The target is a deazaflavin-dependent nitroreductase from Actinomycetes.

Target sequence: MSEPRTSNPRPPRYLKQMNKVVVAVGKLGIPVGPAMVLTVPGRKTGTPRSTPMTPFVVHGEMYAVAGYPGAHWALNARAAGTGTLTRGRKSRPVKITELTVDEARPVLREFPVQVPVGVKFAKSSGMVTEGTPDEFESLAGRLAVFRFDPLG

Starting minibinder sequence: DKLIEFALKQFKGLKNPKDRKKWREKSYEEIALLAMKSQMVDDVDEDDEVKKILKTVKKSVPKIKKEVKKKLGLDIDDEEAALAFMDYLQ

Predicted complex (target, then binder):
């Protein structure tokens, strides 16, 4: 299976550095707000890959969204099926399940209610215009949606 | 030390607990946005740069807390010191 062809957007240099800082601060057990870090093994190397993220809850279940199905963390998570979510001193293993398009629709419809900062991002990035539940629901199949379930 | 000078200047303006709470909440929103951008774009290797940053933060957080207490009489927690460190890096 070939990797999705993306020209890696050139984020501001501070974004790459700040992501590494978030990971580093997390490794010291210092929570910085609601942000969590997902760690999964890389598909090819098996070495840990870490992604700061903002999971959200819909009807008691925890979810995260990848901007496209081929995002590296999503590919690694899909392959591993498990990972570790960390916030502050709390670290827990999770089962990672990718939702089907049909399953993703109601979750994406709830996204703008549950994750206001995600609406800001989606608007600024051009993913949506109005930021309505209908708009987010229509992204099913263009975004990957994962559910995290506790292991143990 | 430029980090300590920056932190002292920042917390001098945040002595009021309400102002500090407001600043903390705004900082959380910015970090959530950063995390959202990260999960939409790419993951991060736990490479030598992460290890170097970890060593720096491990030394800097206690130092910031100590100097802010000494110079401003203010007890800040690890989270506030870490946020100041992150602001300095921007």
């Amino acid at each position: 299976m070939s990797e999705p062809r993306t020209s890696n957007p050139r984020p501001p240099r501070y974004l790459k550095q700040m992501n590494k800082v978030v990971v580093a601060v997390g490794k010291l057990g210092i929570p910085v707000g609601p942000a969590m870090v997902l760690t999964v093994p890389g598909r090819k190397t098996g070495t840990p890959r870490s992604t700061p993220m903002t999971p959200f809850v819909v009807h008691g279940e925890m979810y995260a969204v990848a901007g496209y199905p081929g995002a590296h963390w999503a590919l690694n998570a899909r392959a591993a099926g498990t990972g570790t979510l960390t916030r502050g001193r709390k670290s827990r293993p999770v089962k990672i399940t990718e939702l089907t398009v049909d399953e993703a629709r109601p979750v994406l419809r709830e996204f703008p209610v549950q994750v206001p900062v995600g609406v800001k991002f989606a608007k600024s990035s051009g993913m949506v215009t109005e930021g309505t539940p209908d708009e987010f629901e229509s992204l099913a199949g263009r975004l990957a949606v994962f559910r995290f379930d506790p292991l143990g | 030390d430029k980090l300590i000078e920056f932190a002292l200047k920042q917390f001098k303006g945040l002595k009021n607990p309400k102002d500090r709470k407001k600043w903390r909440e705004k900082s959380y929103e910015e970090i959530a946005l950063l995390a959202m951008k990260s999960q939409m774009v790419d993951d991060v290797d736990e490479d030598d740069e992460v290890k170097k940053i970890l060593k720096t933060v491990k030394k800097s957080v206690p130092k910031i807390k100590k100097e802010v207490k000494k110079k401003l009489g203010l007890d800040i927690d690890d989270e506030e010191a870490a946020l100041a460190f992150m602001d300095y890096l921007q």

All structures and effects on binding here are computed rather than measured, and reflect how a structure prediction model judges the interface.

What does p.Ala35Asn, in the binder's second helix, do to the starting design?

Prediction: The mutation is beneficial. Like alanine, Asn35 rests against the target's Pro52 and Met53, but its amide adds a hydrogen bond to target Thr54, a plausible source of the gain. Neighboring contacts also shift, with binder Gln39 trading its packing against target Met53 for packing against Trp73. This candidate becomes the best design so far.

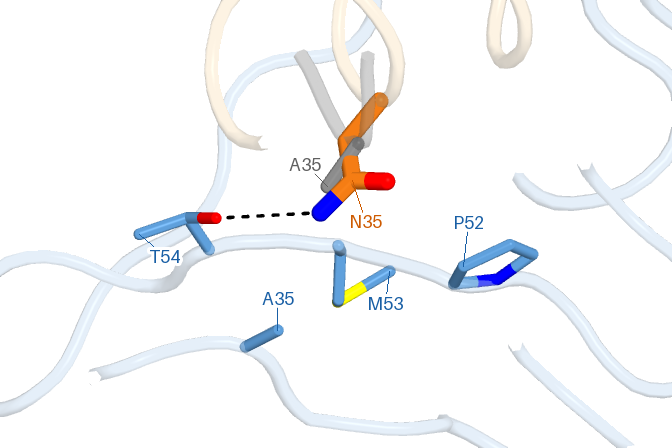
The site of p.Ala35Asn, with the old side chain in gray, the new one in orange, and target residues including Pro52, Met53 and Thr54 in blue. These views use one predicted model apiece and draw its polar contacts as dashes; a bond that most other predictions lack is treated as absent in the text.

What follows from adding p.Met40Glu/p.Lys58Ala, in the second and third helices?

Prediction: The candidate is a better predicted binder. Binder Glu40 keeps methionine's contact with target Tyr68 but gives up Phe121, while binder Ala58 touches target Leu28 as lysine does. The binder's Gln39 gains hydrogen bonds to the target's Trp73 and Gly67 backbone, which may seat the helix better. Neither mutation is tried alone, so neither can take the credit. Both are carried forward.

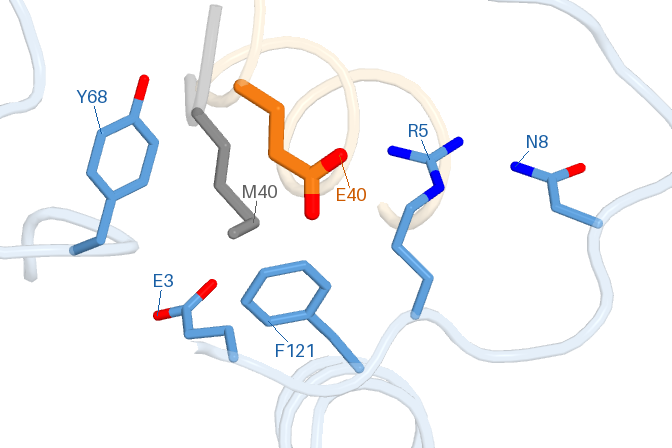
The p.Met40Glu mutation, shown with target residues including Tyr68 and Phe121.

How does p.Phe85Ser, in the fourth helix, compare with the best design so far?

Prediction: It is a poorer predicted binder. The binder's Phe85 lies against target Val21, whereas serine makes no lasting contact with the target. Binder Met86 and Leu89 also lose their hold on target Met18. Despite new contacts elsewhere, replacing a large ring with a small polar group probably leaves this hydrophobic face less well covered. Phe85 stays.

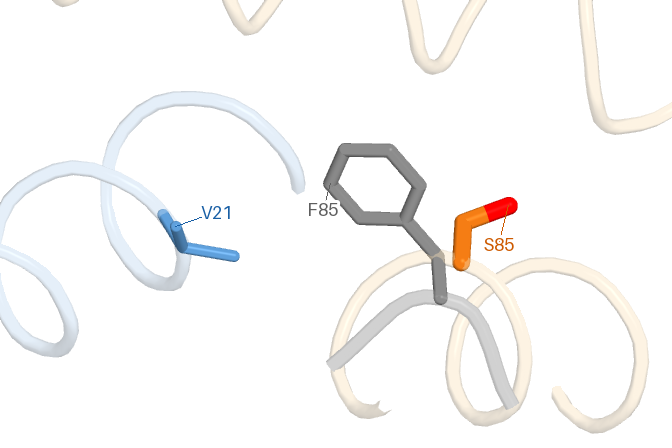
A close view of p.Phe85Ser beside target Val21.

What is the effect of p.Val44Leu, in the loop between the second and third helices?

Prediction: The effect is deleterious. Binder Val44 nestles among the target's Asn19, Lys20, Val23 and Ser50, and its backbone hydrogen bonds to that of Ser50. Leucine keeps only the Lys20 contact, and binder Asp45 loses its salt bridge to target Arg49. Valine's compact, beta-branched shape may suit both the available space and an extended backbone, and it is retained.

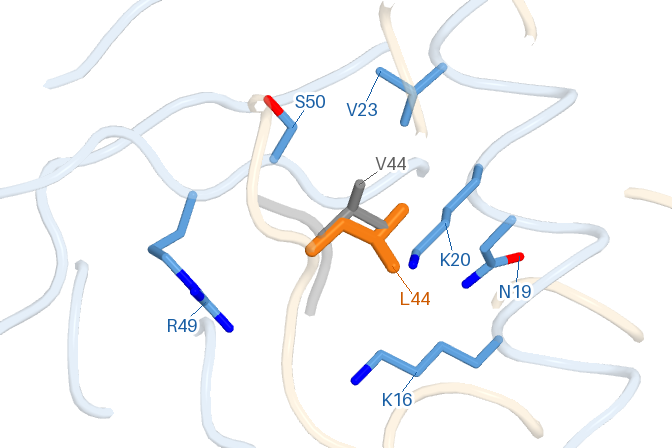
The p.Val44Leu site among target Asn19, Lys20, Val23, Arg49 and Ser50.

What happens with p.Val50Phe, in the third helix?

Prediction: This mutation is predicted to be beneficial. Binder Val50 touches only Lys20 on the target, while phenylalanine spans Lys20, Val23, Ala24 and Lys27. The ring likely covers more of the nonpolar surface along this target helix, including the hydrocarbon portions of the lysines, outweighing some packing lost by its neighbors. Phe50 joins the best design so far.

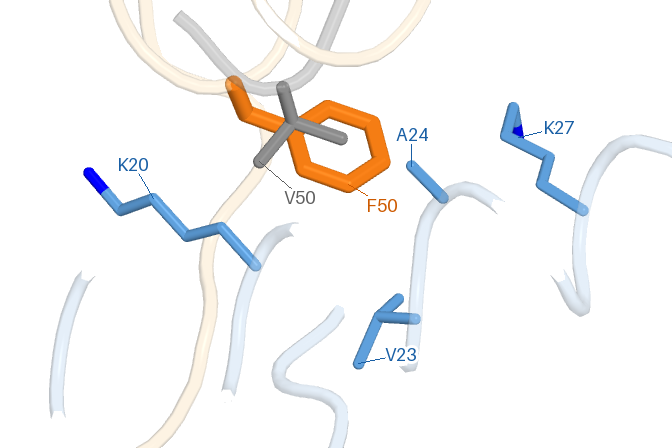
The p.Val50Phe mutation alongside target Lys20, Val23, Ala24 and Lys27.

How does the design respond to p.Gln90Arg, at its C terminus?

Prediction: The mutation is neutral. Glutamine and arginine both lean on target Tyr14, and the added positive charge finds no salt bridge. Binder Glu46 regains packing against target Lys27, with no evident benefit. Gln90 is kept.

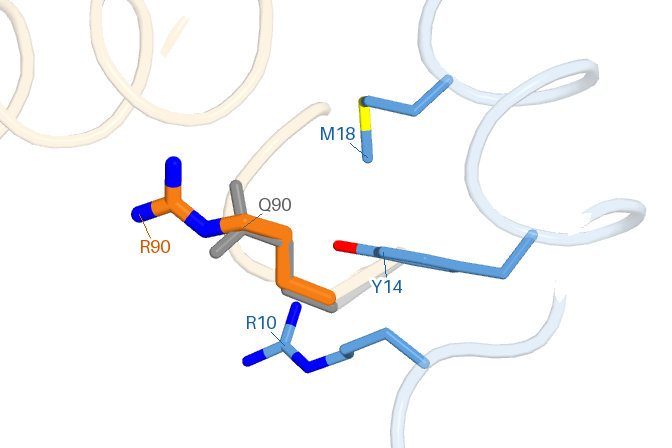
The p.Gln90Arg site with target Arg10, Tyr14 and Met18.

What does p.Asp43Gln do in the loop after the second helix?

Prediction: Modelled binding is about the same. Binder Asp43 forms a salt bridge and a backbone hydrogen bond with target Arg49, as well as a hydrogen bond to Asn76. Glutamine gives up those polar links to Arg49 but still touches it, keeps the Asn76 bond, and adds a hydrogen bond to target Thr51 and packing against His72 and Trp73. Gains and losses appear to cancel, and Asp43 remains.

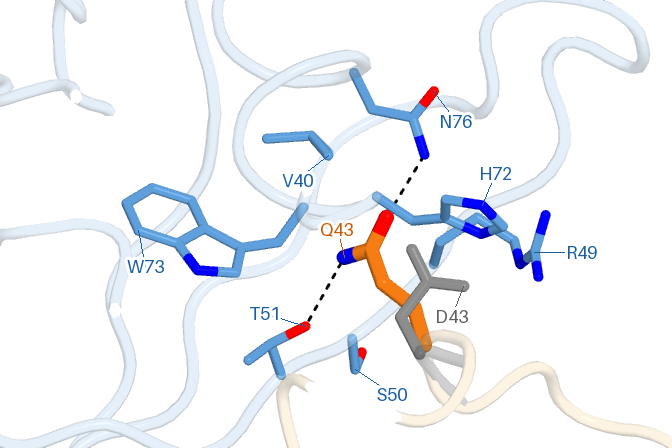
The p.Asp43Gln mutation amid target Arg49, Thr51, His72, Trp73 and Asn76.

How does a candidate with p.Ser38Tyr, in the second helix, fare?

Prediction: It is a poorer predicted binder than the best design so far. The small hydroxyl side chain of binder Ser38 hydrogen bonds to target Asn19. Tyrosine instead lies against target Pro11 and Leu15, and binder Gln39 loses its bond to the target's Gly67 backbone. The bulky ring seems to disturb a close polar fit that its new packing cannot replace, so the candidate is set aside.

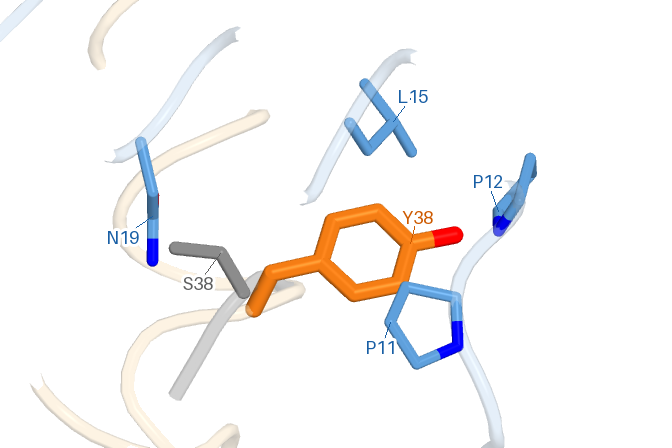
A close view of p.Ser38Tyr with target Pro11, Pro12, Leu15 and Asn19.

What comes of p.Ala32Phe, earlier in the same helix?

Prediction: The result is neutral. Binder Ala32 only grazes target Thr54 and Val117, whereas phenylalanine settles against both and reaches Val115 and Gly118. Meanwhile, binder Met36 loses contact with Gly118, so the ring may partly be replacing existing packing. The mutation is not adopted.

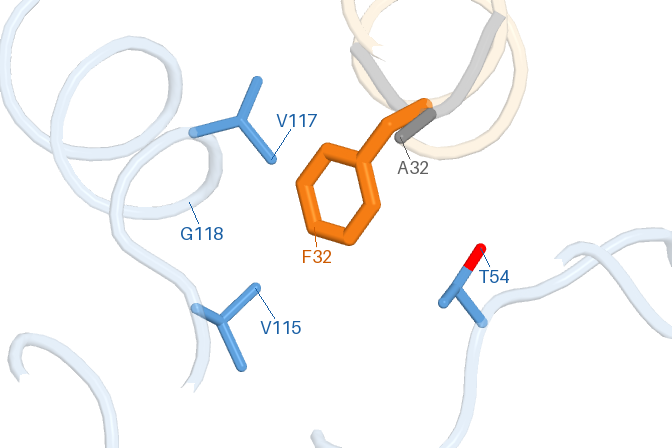
The p.Ala32Phe site facing target Thr54, Val115, Val117 and Gly118.

What about p.Glu29Pro, also in the second helix?

Prediction: This is expected to be neutral. Binder Glu29 makes glancing contact with target Val117, and proline sits against it more fully. Proline often disrupts helices because it lacks a backbone amide hydrogen, but a position early in the helix may explain why it is tolerated here. The design keeps Glu29.

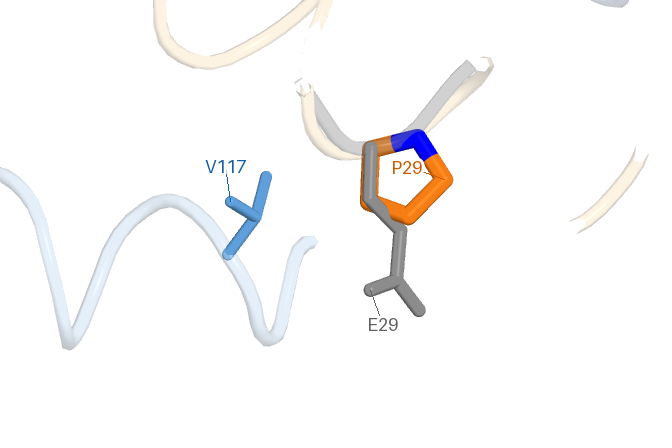
The p.Glu29Pro mutation next to target Val117.

How does p.Ile53Ser, in the third helix, affect the design?

Prediction: The candidate is a comparable predicted binder. Binder Ile53 touches target Lys20 and Val21, and the smaller, polar serine reaches only Lys20. Binder Phe50 and Leu54 lose contact with target Lys27, while binder Val57 picks up target Val25. The contacts do not clearly explain why these losses are tolerated. Ile53 stays in place.

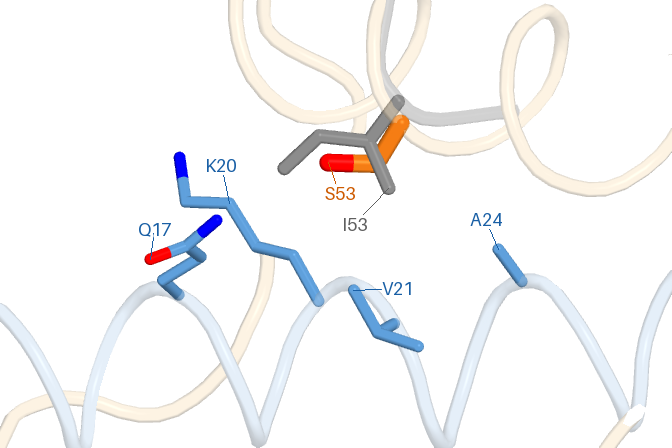
The p.Ile53Ser site with target Gln17, Lys20, Val21 and Ala24.

What is the outcome of p.Glu49Lys, a charge reversal in the third helix?

Prediction: It is neutral. Binder Glu49 forms a salt bridge with target Lys20, and lysine loses this while remaining in contact. The bridge may be dispensable because binder Asp47 also pairs with Lys20, or because surface ion pairs often contribute little. The reversal is not carried forward.

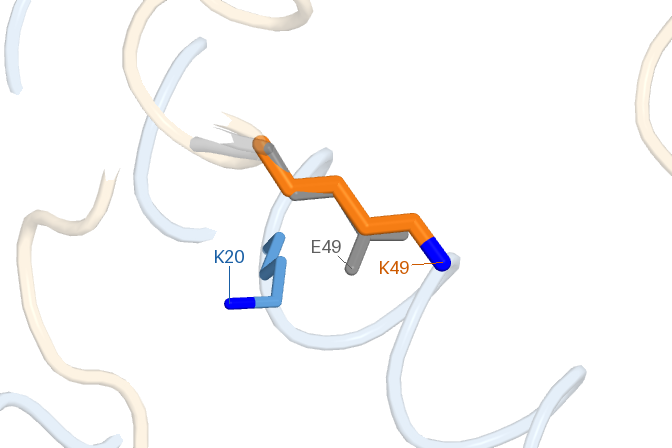
A close view of p.Glu49Lys and target Lys20.

Back in the loop, what does p.Asp43Ser do?

Prediction: Computed binding is essentially unchanged. Serine lacks the binder aspartate's salt bridge to target Arg49 and its hydrogen bond to Asn76. It does preserve the packing and backbone hydrogen bond with Arg49, and adds a bond to target Thr51. Together with the glutamine candidate, this suggests that several polar side chains can serve here without a negative charge. Asp43 is retained.

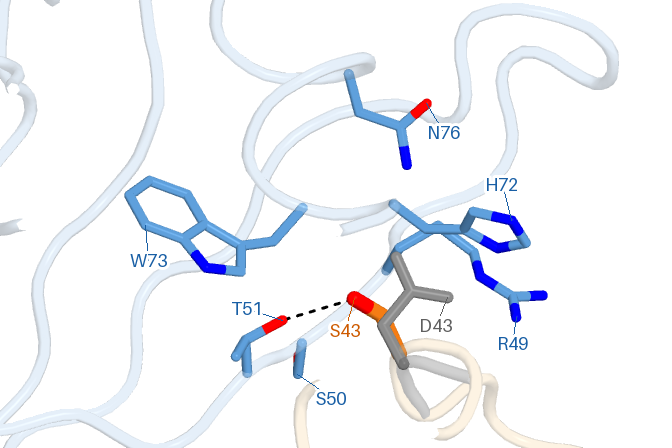
The p.Asp43Ser mutation with target residues including Arg49, Thr51 and Asn76.

How does p.Glu40Ala, at the end of the second helix, turn out?

Prediction: The mutation is neutral. Alanine touches target Tyr68 just as the binder's glutamate does, and no other contacts change. The carboxylate therefore seems unnecessary for the earlier gain from p.Met40Glu/p.Lys58Ala, which could stem from removing methionine, from the change at position 58, or from both. Glu40 remains.

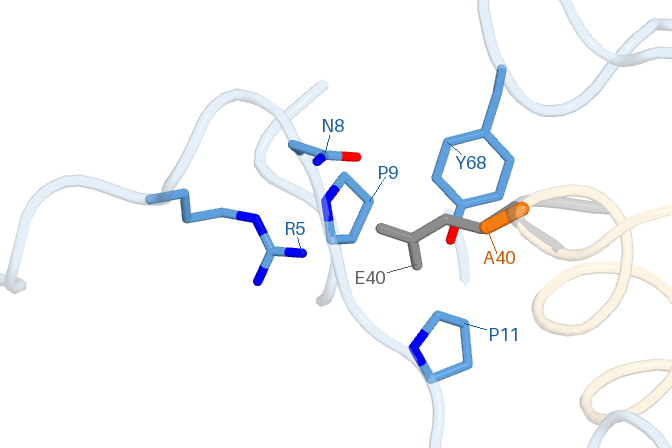
The p.Glu40Ala site near target Arg5, Asn8, Pro9, Pro11 and Tyr68.

What results from p.Glu46Asp, in the loop before the third helix?

Prediction: The candidate is neither a better nor a poorer predicted binder. Binder Glu46 forms a salt bridge with target Lys27, while aspartate, a methylene group shorter, has no consistent partner on the target. That bridge apparently adds little. The best design so far is unchanged.

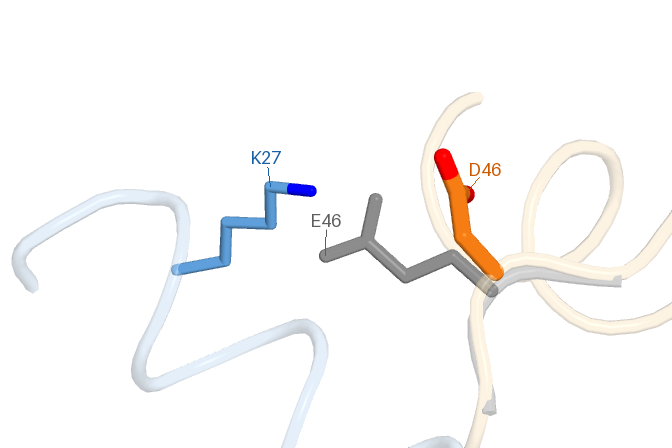
The p.Glu46Asp mutation shown with target Lys27.

What does p.Asp42Met/p.Asp47Ser do in the same loop?

Prediction: The pair is deleterious. Binder Asp42 forms a salt bridge with target Arg49 and a hydrogen bond with His72. Methionine instead lies against target Lys16 and bonds through its backbone to Asn19. Binder Ser47 loses aspartate's salt bridge to target Lys20 and finds no stable substitute. Binder Val41 and Asp43 also lose contacts, suggesting that the loop shifts when both charges are removed. The cost cannot be assigned to either mutation alone, and neither is kept.

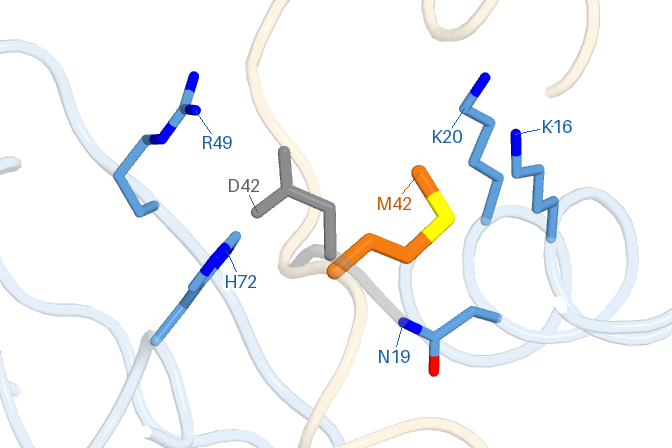
The p.Asp42Met site with target Lys16, Asn19, Lys20, Arg49 and His72.

Which design is best overall?

It carries p.Ala35Asn/p.Met40Glu/p.Val50Phe/p.Lys58Ala and is a far better predicted binder than the starting design, with a confidently modelled interface.

Final sequence: DKLIEFALKQFKGLKNPKDRKKWREKSYEEIALLNMKSQEVDDVDEDDEFKKILKTVAKSVPKIKKEVKKKLGLDIDDEEAALAFMDYLQ

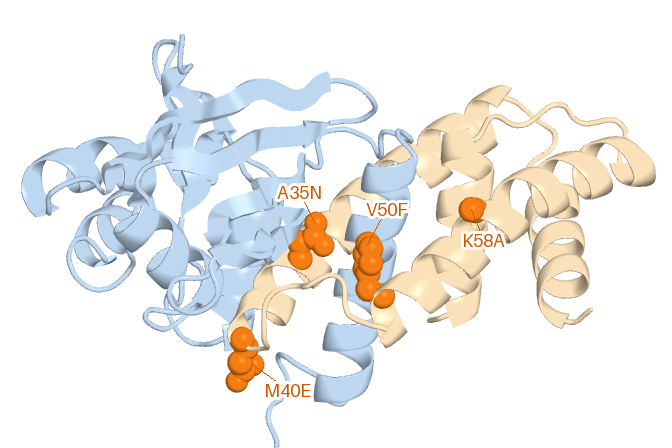
The whole final complex, with the target in pale blue, the binder in pale orange, and side chains that differ from the start as orange spheres.

What does this target want from a binder?

The predictions favor broad hydrophobic coverage of the target helix running from Tyr14 to Leu28, with aromatic rings at binder positions 50 and 85. In the binder's second helix, they favor modestly sized polar side chains: Asn35 beside target Pro52, Ser38 bonded to target Asn19, and Gln39 reaching target Gly67 and Trp73. Gln39 is never varied, and the bond from Asn35 to target Thr54 is not seen in the final model, so their exact contributions are uncertain.

In the binder's loop, the predictions favor compact Val44, paired with the backbone of target Ser50, and acidic residues at positions 42 and 47, taken together, facing target Arg49 and Lys20. Binder positions 29, 32, 43, 46, 49, 53 and 90 tolerate the substitutions tried, position 40 accepts glutamate or alanine, and alanine suffices at 58. The changes to avoid, by these predictions, are a bulky ring at 38, leucine at 44, a small polar residue at 85, and removing the charges at 42 and 47 together.